# Point mutations in a nanobody against a Myxococcus DUF2378 family protein

Target, Myxococcus DUF2378 family protein: METLEPKLVQGVTIQGLFDIALKERLSEGAWRALSAGGLDRSRPVRPTYPVATWLRWQNIVLRDLWPDAPLDEAWRRLGHTVMEGLLATVLGRMLGVGARALGPQFALAKLDHAFPGTGNYIRSHVRPVAPCRAELWLSDLNDRPTYYVGVLEAVLLLAGATSPRCTLLCREGDSGTYLLEWSV

Starting nanobody, numbered sequentially: DVQLVESGGGLVQPGGSLRLSCAASGRTDSIVIVGWFRQAPGKAREFVVAIINQGETVDAVSLEGRFTISRDNAKNTVYLQINSLRPEDTAVYYCASLTVGSTSSDSWFSFFDYWGQGTLVTVSS

Here is the predicted structure of the unmutated complex.
């Protein structure tokens, strides 16, 4: 098992979401469910967390925040919220300065499995199409295609784009390809 | 390519101070951010402080302002001043840079392209 790579997400992403973005937005019931599911806010955030645990926590959050929204829209909003929290962390602020300096095309090219918003198991590939258009392939969406719509919209805004638009073009197995369009 | 060389590490006593240097060479005009990271034995590498070309700095709030970054443009060198040293500050300190146009990555922070070899800071108790 130690030679197998468990699927992990970065602790800074958890910190941003629960300690910053959602600090006063969840019901008491949701906080209790998260605690029963292993979220321990009395201790320092771990460096990484299993993706299965992360997905379980995400489901609790989206059901609490947007119980009446269509599931796809709830996932998109969660993608925005996760990025809001991440970008408010010290690491996220540094990433924002860098992404702005690079601009959208090059910032997208920096996304990979080590980016805090994705996880150690995600591979990505960007194909520039036009100055303000690109295609992005992600290797594993964990069956949350619109979560990544929200994440990618936030990444484009971070990189200095305006009016971001992210459209799922196709899925193949666990993977998906997105069309990204924006203005400067 | 950019090459980064850290220096200034060593053995210090609690409450002391230390100044680390990160000398950059090569295509230094492509550097956007220089940051300091540290890694204690058996722990993940963590962010300390960074400076951008325009001079703005970003630091880890958990370090209580004890770490200050500065830059000498004439020498292409970035400094890390560490004050009020504690045993928990014992770590290898790394300098890293984000440059325009590079995509290489071997770290949890693929955002940074080039890394120095590190300099050891030991705080004796």
């Amino acid at each position: 098992m130690e030679t197998l790579e468990p699927k992990l997400v970065q602790g800074v992403t958890i910190q941003g979401l629960f300690d910053i973005a959602l600090k006063e937005r969840l019901s008491e019931g949701a906080w209790r469910a998260l605690s029963a599911g292993g979220l321990d806010r009395s201790r320092p955030v771990r460096p990484t967390y299993p993706v299965a645990t992360w997905l379980r926590w995400q489901n609790i959050v989206l059901r609490d925040l947007w119980p009446d929204a269509p599931l796809d829209e709830a996932w998109r909003r969660l993608g925005h919220t996760v990025m809001e929290g991440l970008l408010a962390t010290v690491l996220g602020r540094m990433l924002g300065v860098g992404a702005r300096a690079l601009g959208p095309q090059f910032a997208l090219a920096k996304l990979d499995h080590a980016f805090p918003g994705t996880g150690n198991y995600i591979r990505s590939h960007v194909r520039p199409v036009a100055p303000c258009r690109a295609e992005l392939w992600l290797s594993d969406l964990n069956d949350r295609p619109t979560y990544y719509v929200g994440v990618l919209e936030a990444v484009l805004l971070l990189a200095g784009a305006t009016s971001p638009r992210c459209t799922l073009l196709c899925r193949e197995g666990d993977s998906g390809t997105y069309l990204l369009e924006w203005s400067v | 390519d950019v090459q980064l060389v850290e220096s200034g590490g060593g053995l210090v006593q609690p409450g002391g101070s230390l100044r680390l240097s990160c000398a950059a060479s090569g295509r230094t005009d492509s550097i956007v951010i220089v940051g300091w990271f540290r890694q204690a034995p058996g722990k993940a590498r963590e962010f300390v402080v960074a400076i951008i070309n325009q001079g703005e700095t970003v630091d880890a709030v958990s370090l209580e302002g004890r770490f200050t970054i500065s830059r000498d443009n004439a020498k292409n060198t970035v400094y890390l001043q560490i004050n009020s040293l504690r045993p928990e500050d014992t770590a290898v300190y790394y300098c890293a840079s984000l440059t325009v146009g590079s995509t290489s990555s071997d770290s949890w922070f693929s955002f940074f392209d080039y890394w120095g070899q590190g300099t050891l800071v030991t705080v004796s108790s």

Binding was never measured; all structures and outcomes described here were computational predictions.

## 1. Threonine 99 to lysine

Binder Thr99, in CDR3, grazed target Leu102 and Lys110. The lysine variant's predicted binding underperformed the starting template. The complex could not be modelled reliably, but a long, positive side chain may have been unwelcome near target Lys110.

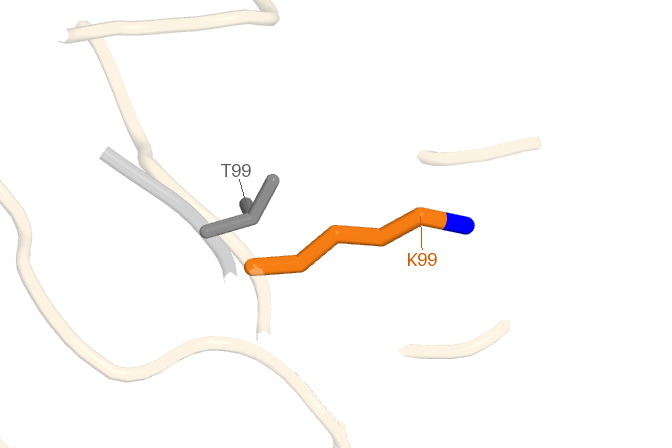
Threonine 99 to lysine, with the old side chain gray, the new one orange and no target residues (blue in other close-ups) near enough to draw. These views use one predicted model apiece and draw its polar contacts as dashes; the text counts only contacts that most of the models share.

## 2. Threonine 103 to arginine

Binder Thr103, in CDR3, had no consistent target contact. Arginine was predicted to make the nanobody bind worse. No dependable binding geometry emerged, leaving the cause unclear.

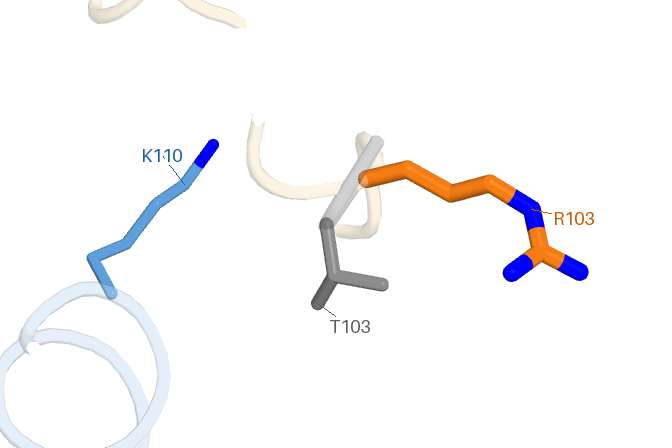
Threonine 103 to arginine, with target Lys110.

## 3. Isoleucine 33 to methionine

Binder Ile33, in CDR1, rested against target Val97. Modelling methionine suggested far better binding, and this variant became the template. Met33 reached target Met94 and Gly98, while binder Val32 gained contact with target Leu102, and binder Glu56 met target Val97 and formed a salt bridge with Arg100. The longer, flexible side chain probably fitted the helical surface left open by glycine, helping its neighbours settle.

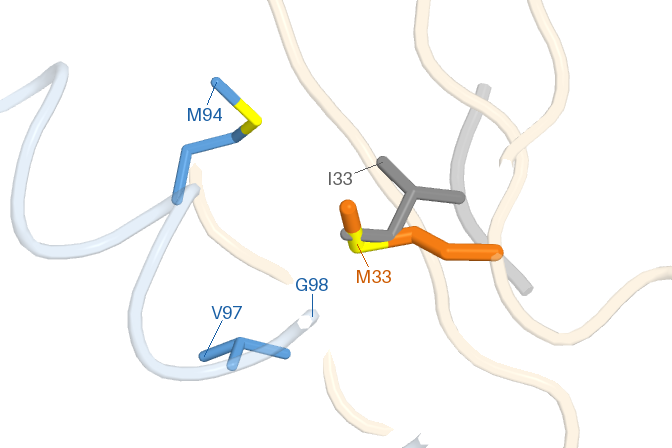
Isoleucine 33 to methionine, with target Met94, Val97 and Gly98.

## 4. Serine 104 to glycine

Binder Ser104, in CDR3, made no lasting contact with the target. The glycine variant's predicted binding paralleled the template, which was retained. Gly104 only brushed target His113, and the serine hydroxyl appeared dispensable.

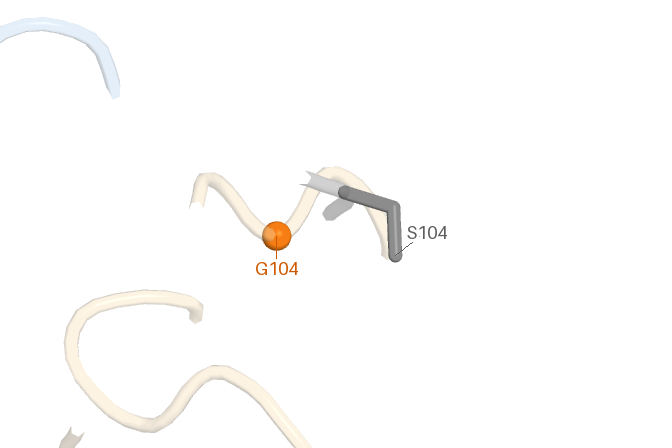
Serine 104 to glycine, with no target residue near enough to draw.

## 5. Tryptophan 108 to valine

Binder Trp108, in CDR3, lay against target Gln10. With valine, the nanobody was predicted to bind about as well, and the template stood. Val108 touched target Gln10, Leu91 and Pro116, while binder Phe111 lost target Ala114. The large indole ring seemed unnecessary.

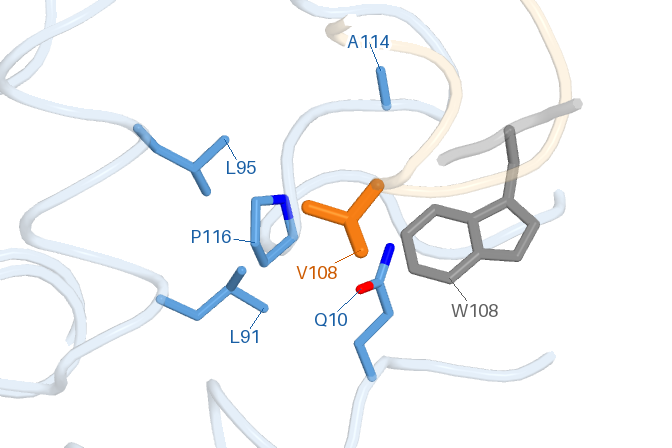
Tryptophan 108 to valine, with the old binder overlaid on the new pose beside target Gln10, Leu91 and Pro116.

## 6. Aspartate 59 to alanine

Binder Asp59, in CDR2, formed a backbone hydrogen bond with target Arg93. Modelling alanine suggested essentially unchanged binding, and the mutation was not kept. Ala59 only skimmed target Val90 and Arg93, so neither the bond nor the negative charge appeared important.

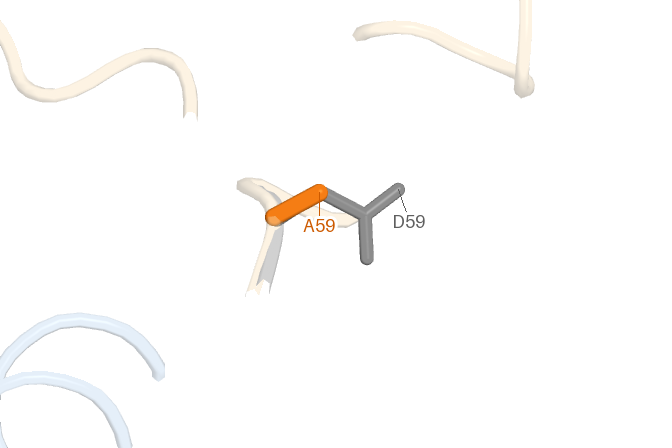
Aspartate 59 to alanine, with no target residue near enough to draw.

## 7. Valine 100 to threonine

Binder Val100, in CDR3, leaned on target Phe106. The threonine variant outperformed the template in predicted binding and replaced it. Thr100 kept that contact, and binder Gly101 gained a backbone hydrogen bond to target Lys110. Threonine preserves valine's branched shape but exchanges a methyl for a hydroxyl, which may have favored a loop conformation suited to this bond.

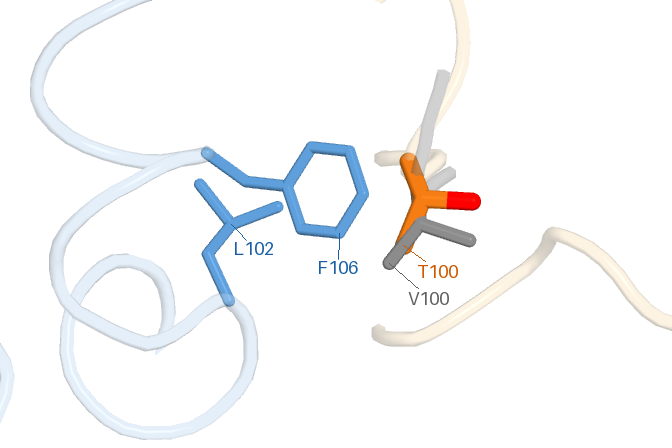
Valine 100 to threonine, with target Leu102 and Phe106.

## 8. Methionine 33 to glutamine

In the new template, binder Met33 sat against target Val97 and Gly98. Glutamine was predicted to make the nanobody bind far worse. Gln33 made only faint contact with target Met94, Val97 and Gly98. Binder Phe111 gained target Lys110, but binder Ile52 lost target Ala101, and binder Glu56 lost both its Val97 contact and its Arg100 salt bridge. Glutamine approximates methionine in length, so its polar amide was probably the mismatch with this hydrophobic patch.

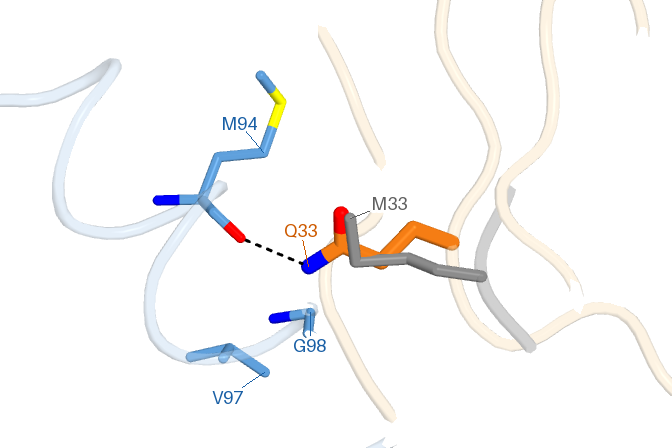
Methionine 33 to glutamine, with target Met94, Val97 and Gly98.

## 9. Threonine 99 to serine

Binder Thr99 now made a backbone hydrogen bond to target Lys110. Modelling serine suggested poorer binding. Ser99 merely grazed target Leu102 and Lys110. Although binder Phe111 gained contact with Lys110, binder Gly101 and Ser110 lost their backbone bonds to target Lys110 and His113, respectively, and binder Phe109 left target Leu91. Since lysine also fared worse, threonine's compact branch may have braced the loop.

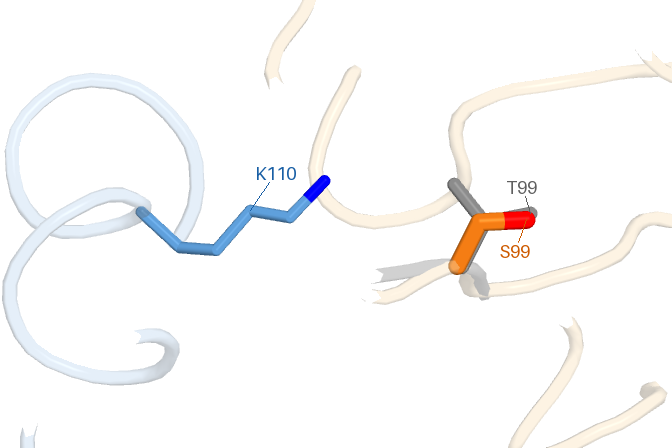
Threonine 99 to serine, with target Lys110.

## 10. Threonine 103 to arginine

In this template, binder Thr103 rested on target His113. The arginine variant's predicted binding matched the template, which was retained. Arg103 made only slight contact with His113. The contacts did not explain why the same mutation had been unfavorable in the starting design, though the improved interface may have been more tolerant.

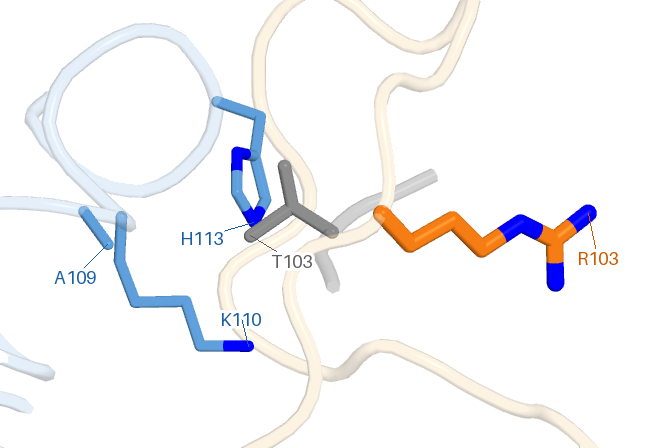
Threonine 103 to arginine, with target Ala109, Lys110 and His113.

## 11. Phenylalanine 111 to glycine

Binder Phe111, in CDR3, nestled among target Met94, Leu95, Gly98 and Ala114. Glycine was predicted to make the nanobody bind worse. Gly111 retained only a trace of contact with Leu95, and binder Ser110 lost its backbone bond to target His113. Removing the ring probably left a hydrophobic hollow unfilled and loosened the adjoining backbone.

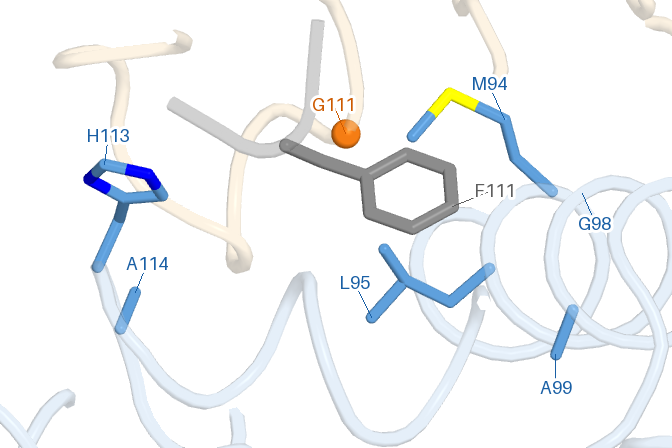
Phenylalanine 111 to glycine, with target Met94, Leu95, Gly98 and Ala114.

## 12. Serine 104 to glycine

Binder Ser104 now lightly touched target His113. Modelling glycine suggested similar binding, and the template stood. Gly104 had no persistent target contact, again implying that this side chain contributed little.

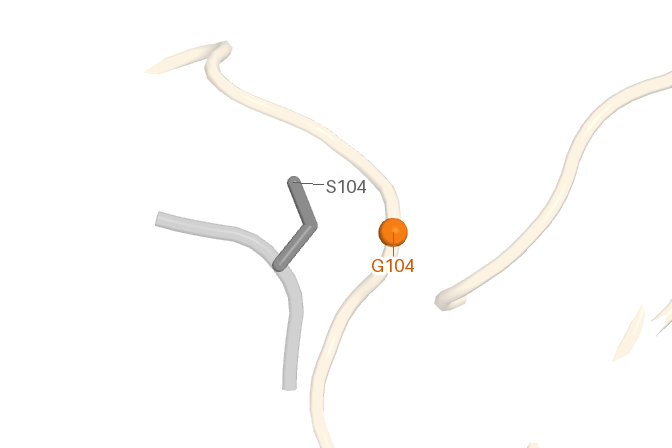
Serine 104 to glycine, with no target residue near enough to draw.

## 13. Tryptophan 108 to glutamate

Binder Trp108 now lay on target loop residues Gly119 and Asn120. The glutamate variant's predicted binding was on a par with the template, which was kept. Glu108 did not stably engage the target, binder Phe109 lost target Leu91, and binder Ser110 lost its bond to target His113. Tolerance of both valine and glutamate suggested a peripheral position, although why these losses cost so little was unclear.

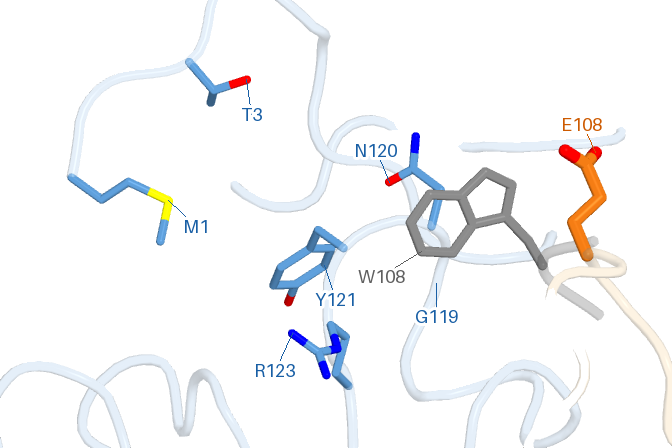
Tryptophan 108 to glutamate, with target Gly119, Asn120, Tyr121 and Arg123.

## 14. Leucine 98 to glutamate

Binder Leu98, in CDR3, contacted target Gly98, Leu102 and Lys110. Glutamate was predicted to make the nanobody bind far worse. Glu98 stayed against Gly98 and Leu102 but formed no salt bridge with Lys110. Binder Gly101 lost its bond to Lys110 and binder Glu56 left target Val97, while binder Phe37 gained target Met94 and binder Phe109 gained target Val12 and a backbone bond to His113. The cost of burying a carboxylate against a nonpolar surface probably outweighed these gains.

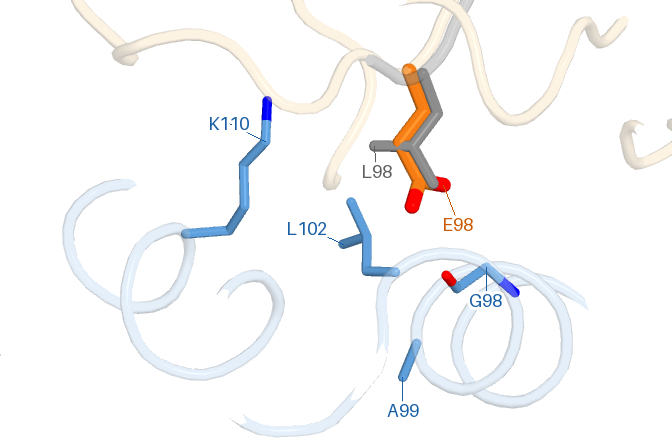
Leucine 98 to glutamate, with target Gly98, Ala99, Leu102 and Lys110.

## 15. Threonine 100 to alanine

Binder Thr100 sat against target Phe106. Modelling alanine suggested poorer binding. Ala100 still touched Phe106, and binder Phe111 gained target Lys110, but binder Thr99 and Gly101 lost their backbone bonds to Lys110, and binder Phe109 left target Leu91. Valine, threonine and alanine all reached Phe106, so threonine's advantage probably lay in shaping the loop.

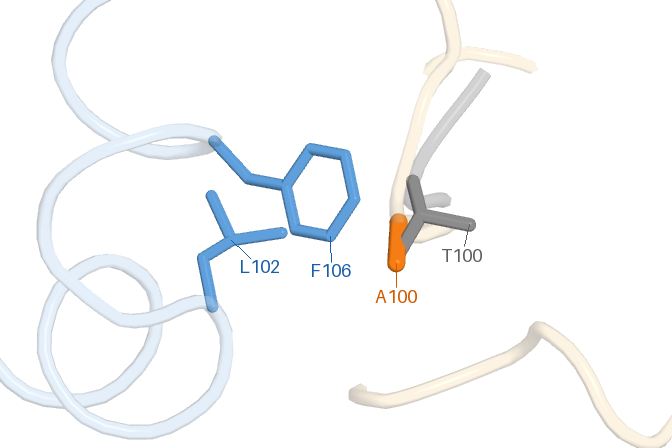
Threonine 100 to alanine, with target Leu102 and Phe106.

## Final design and target preferences

The best design carried isoleucine 33 to methionine and valine 100 to threonine. It had a confidently modelled interface and was predicted to bind far better than the starting nanobody.

Final sequence: DVQLVESGGGLVQPGGSLRLSCAASGRTDSIVMVGWFRQAPGKAREFVVAIINQGETVDAVSLEGRFTISRDNAKNTVYLQINSLRPEDTAVYYCASLTTGSTSSDSWFSFFDYWGQGTLVTVSS

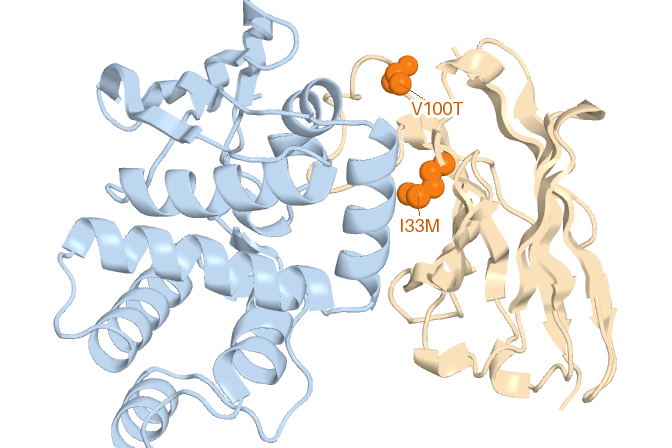
The final complex, with the target pale blue, the binder pale orange and the mutated side chains as orange spheres.

The predictions favored hydrophobic coverage of the target's helical surface from Met94 to Leu102, using flexible methionine at binder position 33, leucine at 98 and a large nonpolar ring at 111. They also favored threonine at binder positions 99 and 100, which accompanied backbone hydrogen bonds to target Lys110. Salt bridges from binder Glu56 to target Arg100 and from binder Asp113 to target Lys110 complemented this core, although neither was tested directly.

Binder positions 59, 104 and 108 tolerated the mutations tried, while arginine at 103 was at best neutral. The predictions argued against polar or charged side chains at 33 and 98, removal of the ring at 111, and replacement of either threonine with an unbranched residue.